# Fitting a minibinder to a Clostridium DUF4280 protein

The starting design was a 67-residue minibinder that rested two helices against a DUF4280 domain-containing protein from Clostridium.

Starting binder: GRRLLPAAYRLLARALVRNESVSIPFVSQLSPEDREILDRNVPGVAELGFAVRYDAAASTYFIEPRR

Target: MASEYIVRGAEMKCNCGSNKRKINLPVSHGSYVNEEKCGTTKPILNSDDKTEENISYFGVCPLHGKEEERIDVIDDKGNLISNGKKCKLELGGEWQVTKEDYLVDGKPALTTDSIMFTNCGGIITFLTSGQED

Here is the predicted structure of the unmutated complex.
Amino acid sequence: MASEYIVRGAEMKCNCGSNKRKINLPVSHGSYVNEEKCGTTKPILNSDDKTEENISYFGVCPLHGKEEERIDVIDDKGNLISNGKKCKLELGGEWQVTKEDYLVDGKPALTTDSIMFTNCGGIITFLTSGQED
Amino acid sequence: GRRLLPAAYRLLARALVRNESVSIPFVSQLSPEDREILDRNVPGVAELGFAVRYDAAASTYFIEPRR
Repeated sequence: MASEYIVRGAEMKCNCGSNKRKINLPVSHGSYVNEEKCGTTKPILNSDDKTEENISYFGVCPLHGKEEERIDVIDDKGNLISNGKKCKLELGGEWQVTKEDYLVDGKPALTTDSIMFTNCGGIITFLTSGQED
Repeated sequence: GRRLLPAAYRLLARALVRNESVSIPFVSQLSPEDREILDRNVPGVAELGFAVRYDAAASTYFIEPRR
């Protein structure tokens, strides 16, 4: 159960979404995992990385999706979901369970234990740290 | 200022990460907006393997792992 720092490319899921997503970091904060070995390819995310630049919507969500915005998706199992309610990505929440004693650009680093509760009833969790090739 | 919704989220996250029982004993102190947001997230916690009950007299959510 050892936690790891989250780097760009970490895989996430939302409990109400049809599709997993990889967290993005368009501009590095300047902290990296294994900088000597990996250079700048594994930039660490921090608790401010909670916007649409970092997190894409999780496909369709029957319980909490946008009634007025319907889309077709292929879910992670390869099934076509027609006319599904587009997942709301209400990112007004905050990352929880961050590494408070390791600051990346002045903010706590995200770890594999970090969780976000969205304002629409979603729970975002990490499946990987992104540190693997 | 002080915000109680983040404290509720911290308790929920602790339950999920550690698979432990928690209680949120300050539900009546939340703003109406924050209460609505918390109430939307509690069913998701239940779906992840927790029993949830609300004690109105104590203004407390109780959240316990199912086994």

On the binder's first helix, Y9, L12 and L16 gathered around F117, an aromatic residue on a target strand. Y9 and A13 met target Q96, L16 also touched target I115, and V17 reached the target's loop residues V97 and D113.

On the second helix, I37 lay against target N119, while R40 hydrogen-bonded to that residue's backbone and leaned on target C120. Binder N41 touched target F117 and G121 and hydrogen-bonded to the backbone of target T118. Farther along, L48 met target I123.

Nothing here was tested at the bench: the structures and all effects on binding are a model's predictions. Each variant made one or two swaps in the best design so far.

## The first helix against Q96 and V97

A13I sent predicted affinity down. The binder's alanine had sat against target Q96, and with isoleucine there the model could not place the binder confidently. Isoleucine is bulkier and branches close to the backbone, so it may have crowded a spot where the helix ran close to the target.

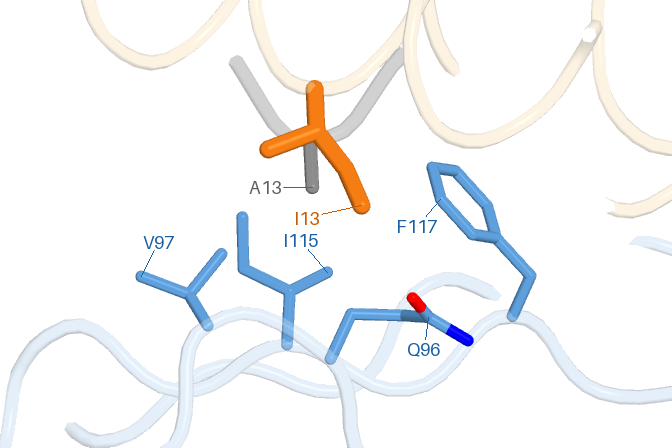
A13I near target Q96, V97, I115 and F117, with the old side chain in gray, the new one in orange and target residues in blue. Here and below, any dashes link polar atoms that lie close in one sampled model; only those that persist from model to model count as bonds in the text.

Once V17I was in the sequence, predicted affinity stayed about the same. Valine had touched target V97 and D113, whereas isoleucine settled against target I115. The extra carbon seems to have traded one set of contacts for another of similar worth, and valine was kept.

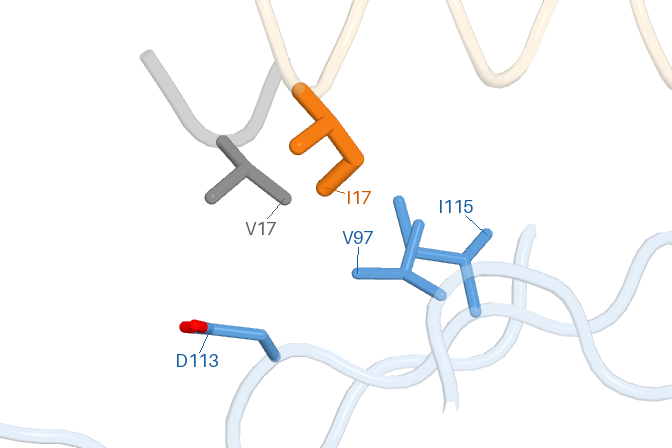
V17I beside target V97, D113 and I115.

In the A13L variant, the binder's modelled hold on the target was far weaker. Alanine's contact with target Q96 gave way to an uncertain pose. Leucine is normally comfortable in a helix, which makes bulk a likelier problem at this position than isoleucine's particular branching.

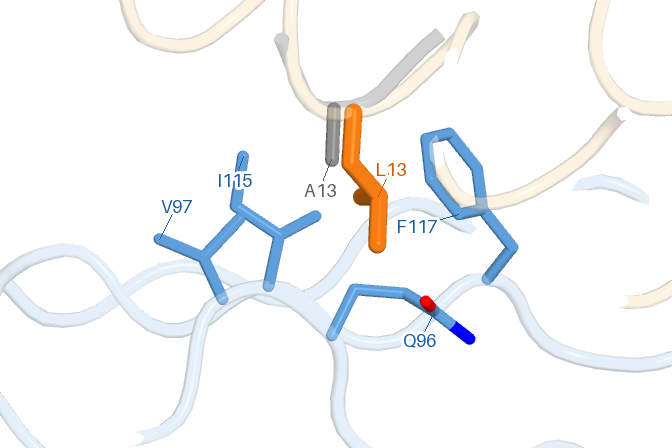
A13L laid onto the earlier design's pose, with target Q96, V97, I115 and F117.

## Both helices around the F117 strand

Against the best design so far, still the starting sequence, A13S/L48W was predicted to make a poorer binder. The original residues had met target Q96 and I123 respectively, but the variant had no dependable placement. Serine adds a hydroxyl that needs a partner, and tryptophan needs much more room than leucine. Either or both could have been responsible.

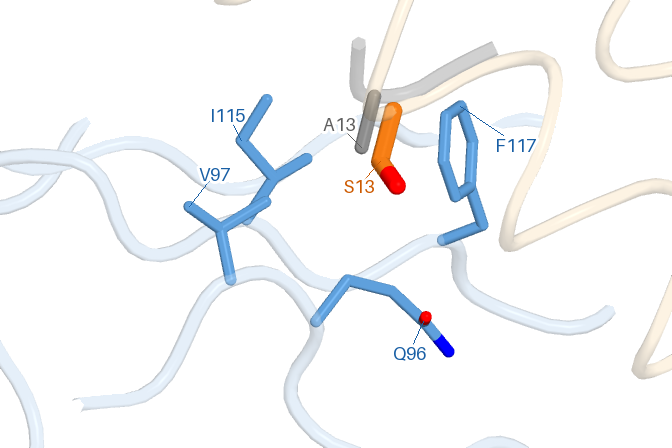
The A13S swap with target Q96, V97, I115 and F117.

Following I37W, computed binding to the target was reduced. Isoleucine had rested on N119 in a target loop, while tryptophan left the complex too uncertain to read contacts from. Its broad, rigid rings may have been hard to accommodate beside that loop.

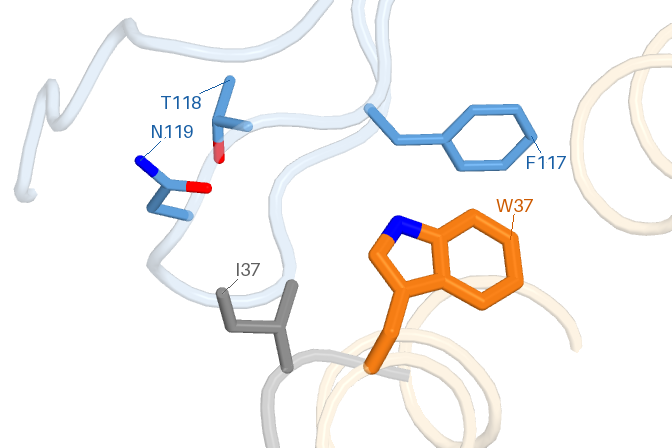
I37W next to target F117, T118 and N119.

Taken alone, G44N was expected to bind less tightly than the best design so far. Glycine had only grazed target N15 and I123, and asparagine made a hydrogen bond to the backbone of target G121. That bond may not have repaid the cost of pulling an amide out of water, or of replacing glycine, which allows unusual backbone angles. G44 stayed.

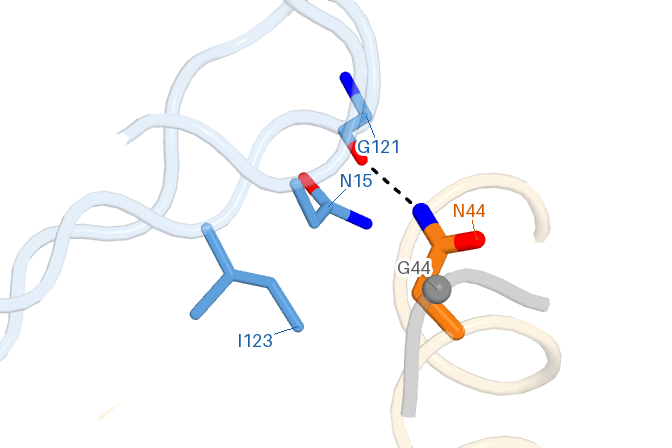
G44N among target N15, G121 and I123.

R40A left predicted affinity essentially flat. Arginine's hydrogen bond to the target N119 backbone disappeared, and its packing against target C120 dwindled to alanine's faint contact with target H64, C120 and G121. Those interactions apparently had little net value, perhaps because pinning down a long, well-solvated side chain has its own cost. The swap was not carried forward.

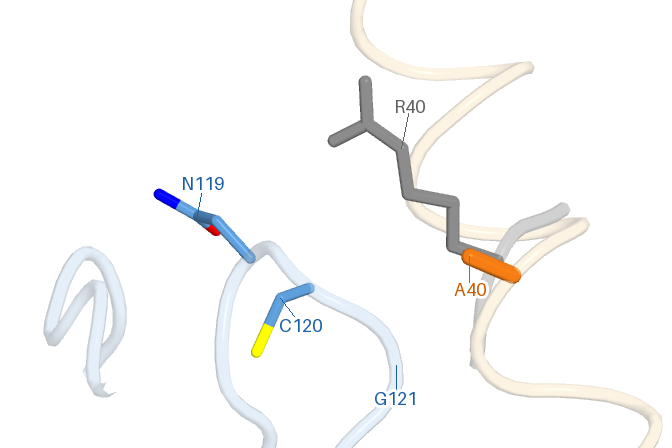
R40A with target N119, C120 and G121.

Once L12F/A13I was in place, predicted affinity was far lower. Binder L12 had touched target F117 and A13 had touched target Q96, but enlarging both left no reliable pose. The drop was larger than with A13I alone, suggesting that phenylalanine added to the crowding, although L12F was never tried by itself.

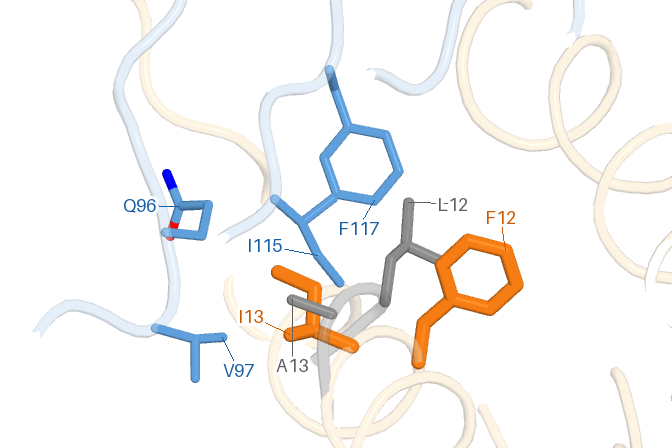
L12F/A13I near target Q96, V97, I115 and F117.

## From the E94 edge to the center

In the P6D variant, the binder's predicted hold on the target was far stronger. Proline had made no consistent target contact, and aspartate only brushed target E94 and Q96. Such light contacts do not explain the gain, particularly as aspartate and glutamate are both negative. One possibility is an effect within the binder, since aspartate often stabilizes the beginning of a helix. This became the best design so far, and D6 was carried forward.

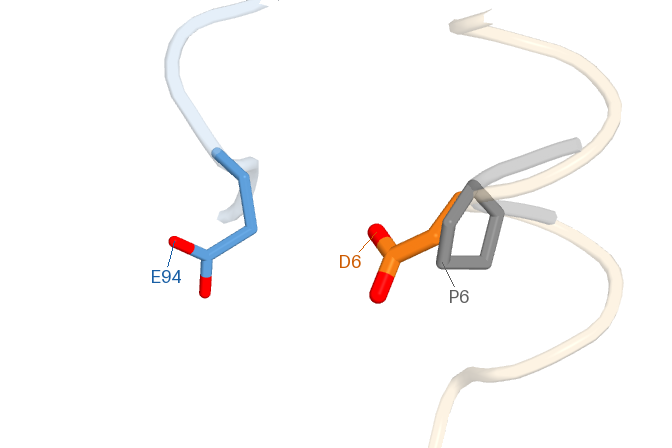
P6D beside target E94.

Against that new best, N41Y was predicted to make a much poorer binder. Tyrosine kept asparagine's contacts with target F117 and G121, still hydrogen-bonded to the target T118 backbone, and reached target I123 too. Binder Y9, A13 and L16 also gained contacts with target G92, F117 and I123, respectively. The added contacts do not account for the loss, though fitting a large ring here may have introduced strain.

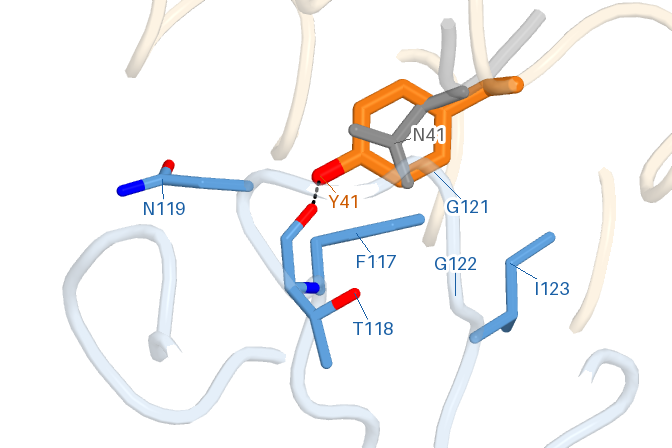
N41Y with target F117, T118, N119, G121, G122 and I123.

## The first helix between Q96 and F117

Following Y9M, modelled binding was reduced. Tyrosine had spanned target Q96 and F117, but methionine held only F117, and binder L48 lost touch with target I123. A flexible, nonpolar chain may have been a poor substitute for a broad ring with a polar tip.

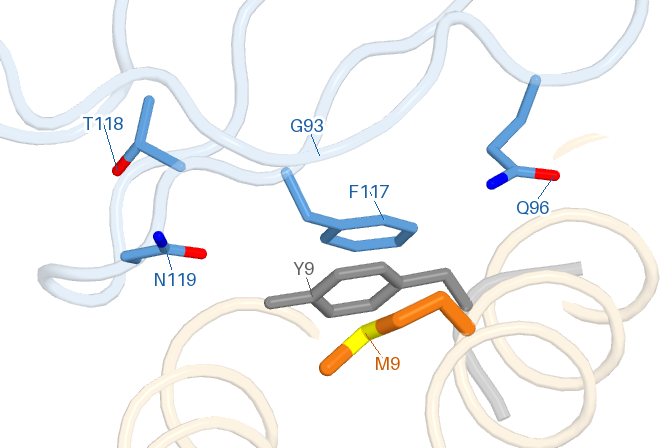
Y9M near target G93, Q96, F117, T118 and N119.

On its own, Y9T was expected to bind less tightly than the best design so far. Threonine still touched target Q96 and F117. Elsewhere, binder L16 gained target I123 and binder V45 gained target F117, while binder N41 lost target G121. The interface appeared to resettle around a side chain that lacked tyrosine's reach, and Y9 was retained.

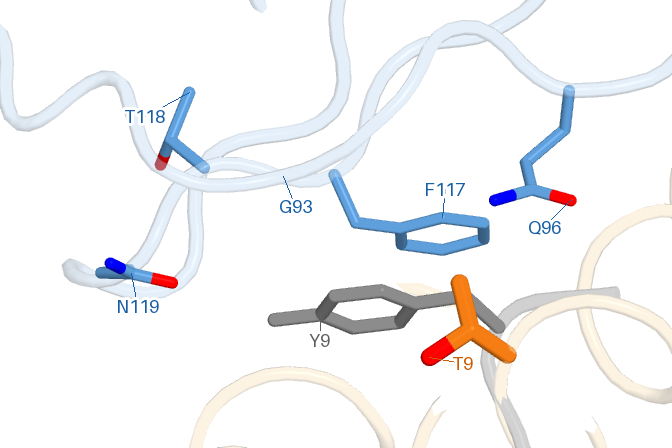
Y9T near target G93, Q96, F117, T118 and N119.

A13Y sent predicted affinity sharply down. Where alanine had fitted against target Q96, tyrosine left the model without a trustworthy arrangement of the two proteins. Together with isoleucine and leucine, it pointed to a space with little room beyond a methyl group.

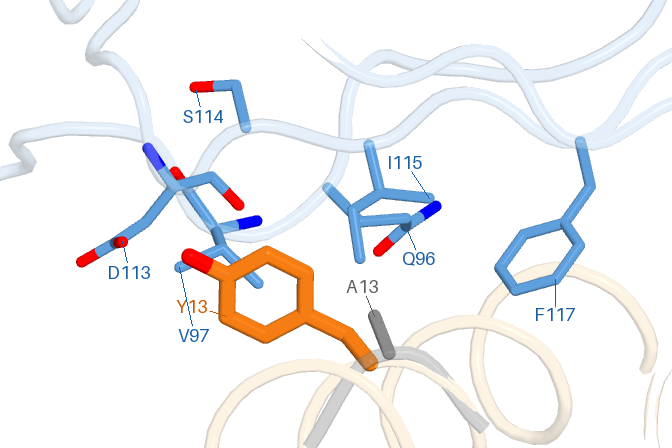
A13Y laid onto the earlier design's pose, with target Q96, V97, D113, S114, I115 and F117.

## The rim of the interface

Once R10S was in the sequence, computed affinity was roughly unchanged. Arginine and serine both only skimmed target Q96, as might be expected of a peripheral position. Binder R2 picked up a hydrogen bond to the target G92 backbone without evident benefit, and R10 stayed.

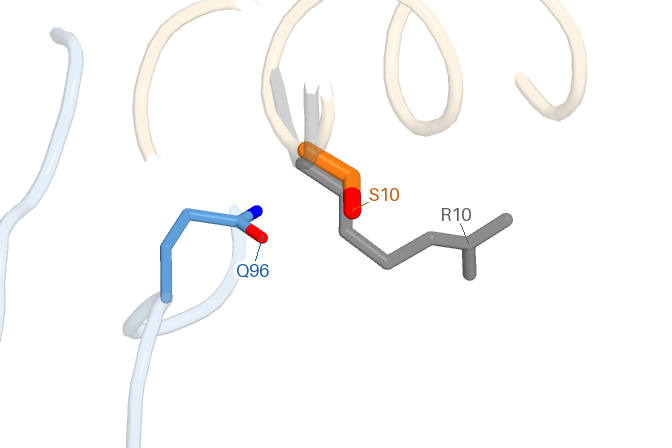
R10S beside target Q96.

In the P43R variant, the binder's predicted hold was stronger. Neither residue made steady contact with the target, but binder A13, over on the first helix, now touched target F117. Replacing proline may have relaxed the second helix and altered how the binder sat, or the positive charge may have suited a target rich in acidic residues. R43 joined D6 in the best design so far.

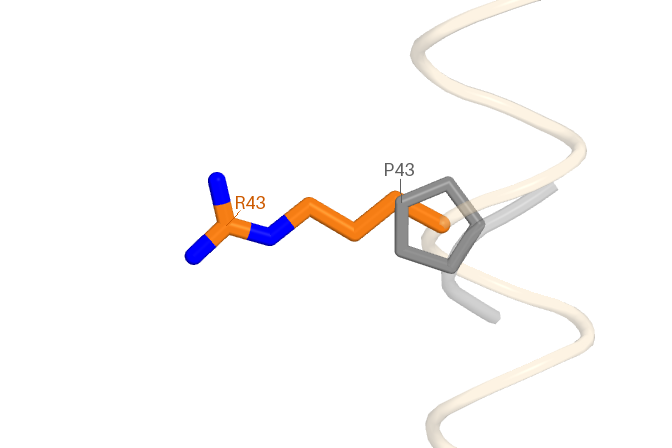
P43R, with no target residue close enough to be drawn.

## Around the G92 and N119 loops

Against the best design so far, Y9R/N41I was predicted to make a better binder. Arginine gave up tyrosine's contact with target Q96 but kept target F117, lay against target G92, and hydrogen-bonded to both the G92 backbone and target N119. Isoleucine stayed on target F117 while losing asparagine's contact with target G121 and its bond to the target T118 backbone. Binder L12 also came away from F117.

Arginine's length and multiple hydrogen-bond donors plausibly suited the gap between two loops, while isoleucine offered the target's aromatic ring a compact, nonpolar neighbor. Neither swap was tried separately, so the credit belongs to the pair, and both were carried forward.

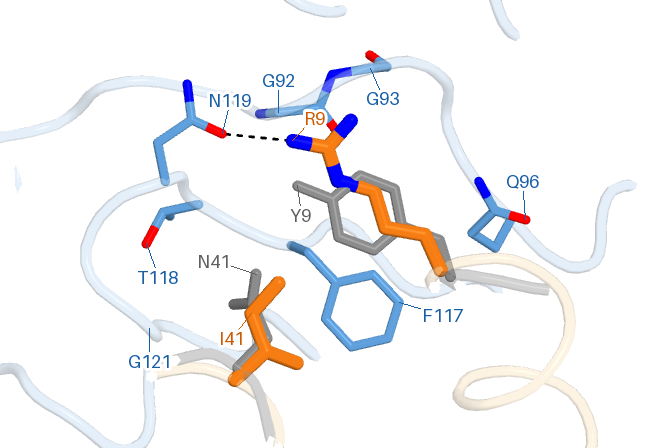
Y9R/N41I with target G92, G93, Q96, F117, T118, N119 and G121.

Following I37Y, predicted binding was greatly reduced. Tyrosine kept isoleucine's contact with target N119, added target G121 and hydrogen-bonded to the target T118 backbone. Binder L12 and I41 gained contacts with target F117 and G121, respectively, and binder R40 bonded to the target C120 backbone. However, binder R9 lost its packing against target G92 and its hydrogen bonds to G92 and N119. The ring may have disrupted a bridge worth more than everything it added. Tryptophan had also fared poorly here before R9 existed, so bulk itself was probably part of the trouble. I37 stayed.

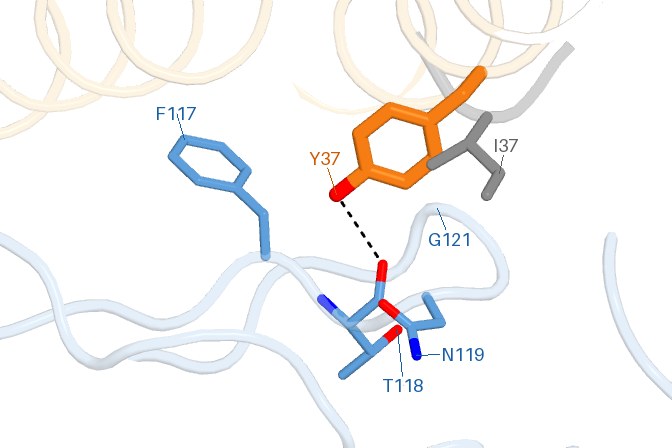
I37Y with target F117, T118, N119 and G121.

## What this target wants from a binder

The best design overall was P6D/Y9R/N41I/P43R. It was predicted to bind far better than the starting design, and its interface was modelled with confidence.

Final binder: GRRLLDAARRLLARALVRNESVSIPFVSQLSPEDREILDRIVRGVAELGFAVRYDAAASTYFIEPRR

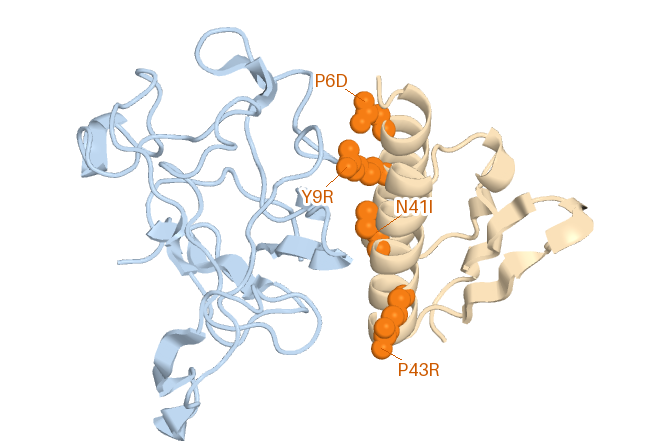
The whole final complex, with the target in pale blue, the binder in pale orange and the side chains that differ from the start as orange spheres.

The predictions favor a binder that surrounds target F117, here with R9, A13, L16 and I41. Aliphatic side chains extend that patch, with binder L16 reaching target I115 and I123, and binder V17 meeting target V97, D113 and I115. The favored pairing at binder positions 9 and 41 is a long hydrogen-bond donor bridging target G92 and N119, together with a compact hydrophobic residue. Position 13 does best as a small alanine against target Q96, and position 37 as isoleucine against target N119.

At the margins, the predictions prefer aspartate at binder position 6 and arginine at 43 to the original prolines, although neither makes substantial target contact. Binder positions 10, 17 and 40 look more forgiving, each having tolerated the swap tried there.

The binder changes they disfavor are larger side chains at 13, big aromatics at 37, tyrosine at 41, methionine or threonine at 9, and asparagine at 44. Several of these added contacts or hydrogen bonds while lowering predicted affinity, so on this surface a side chain's fit appears to matter more than how much it touches.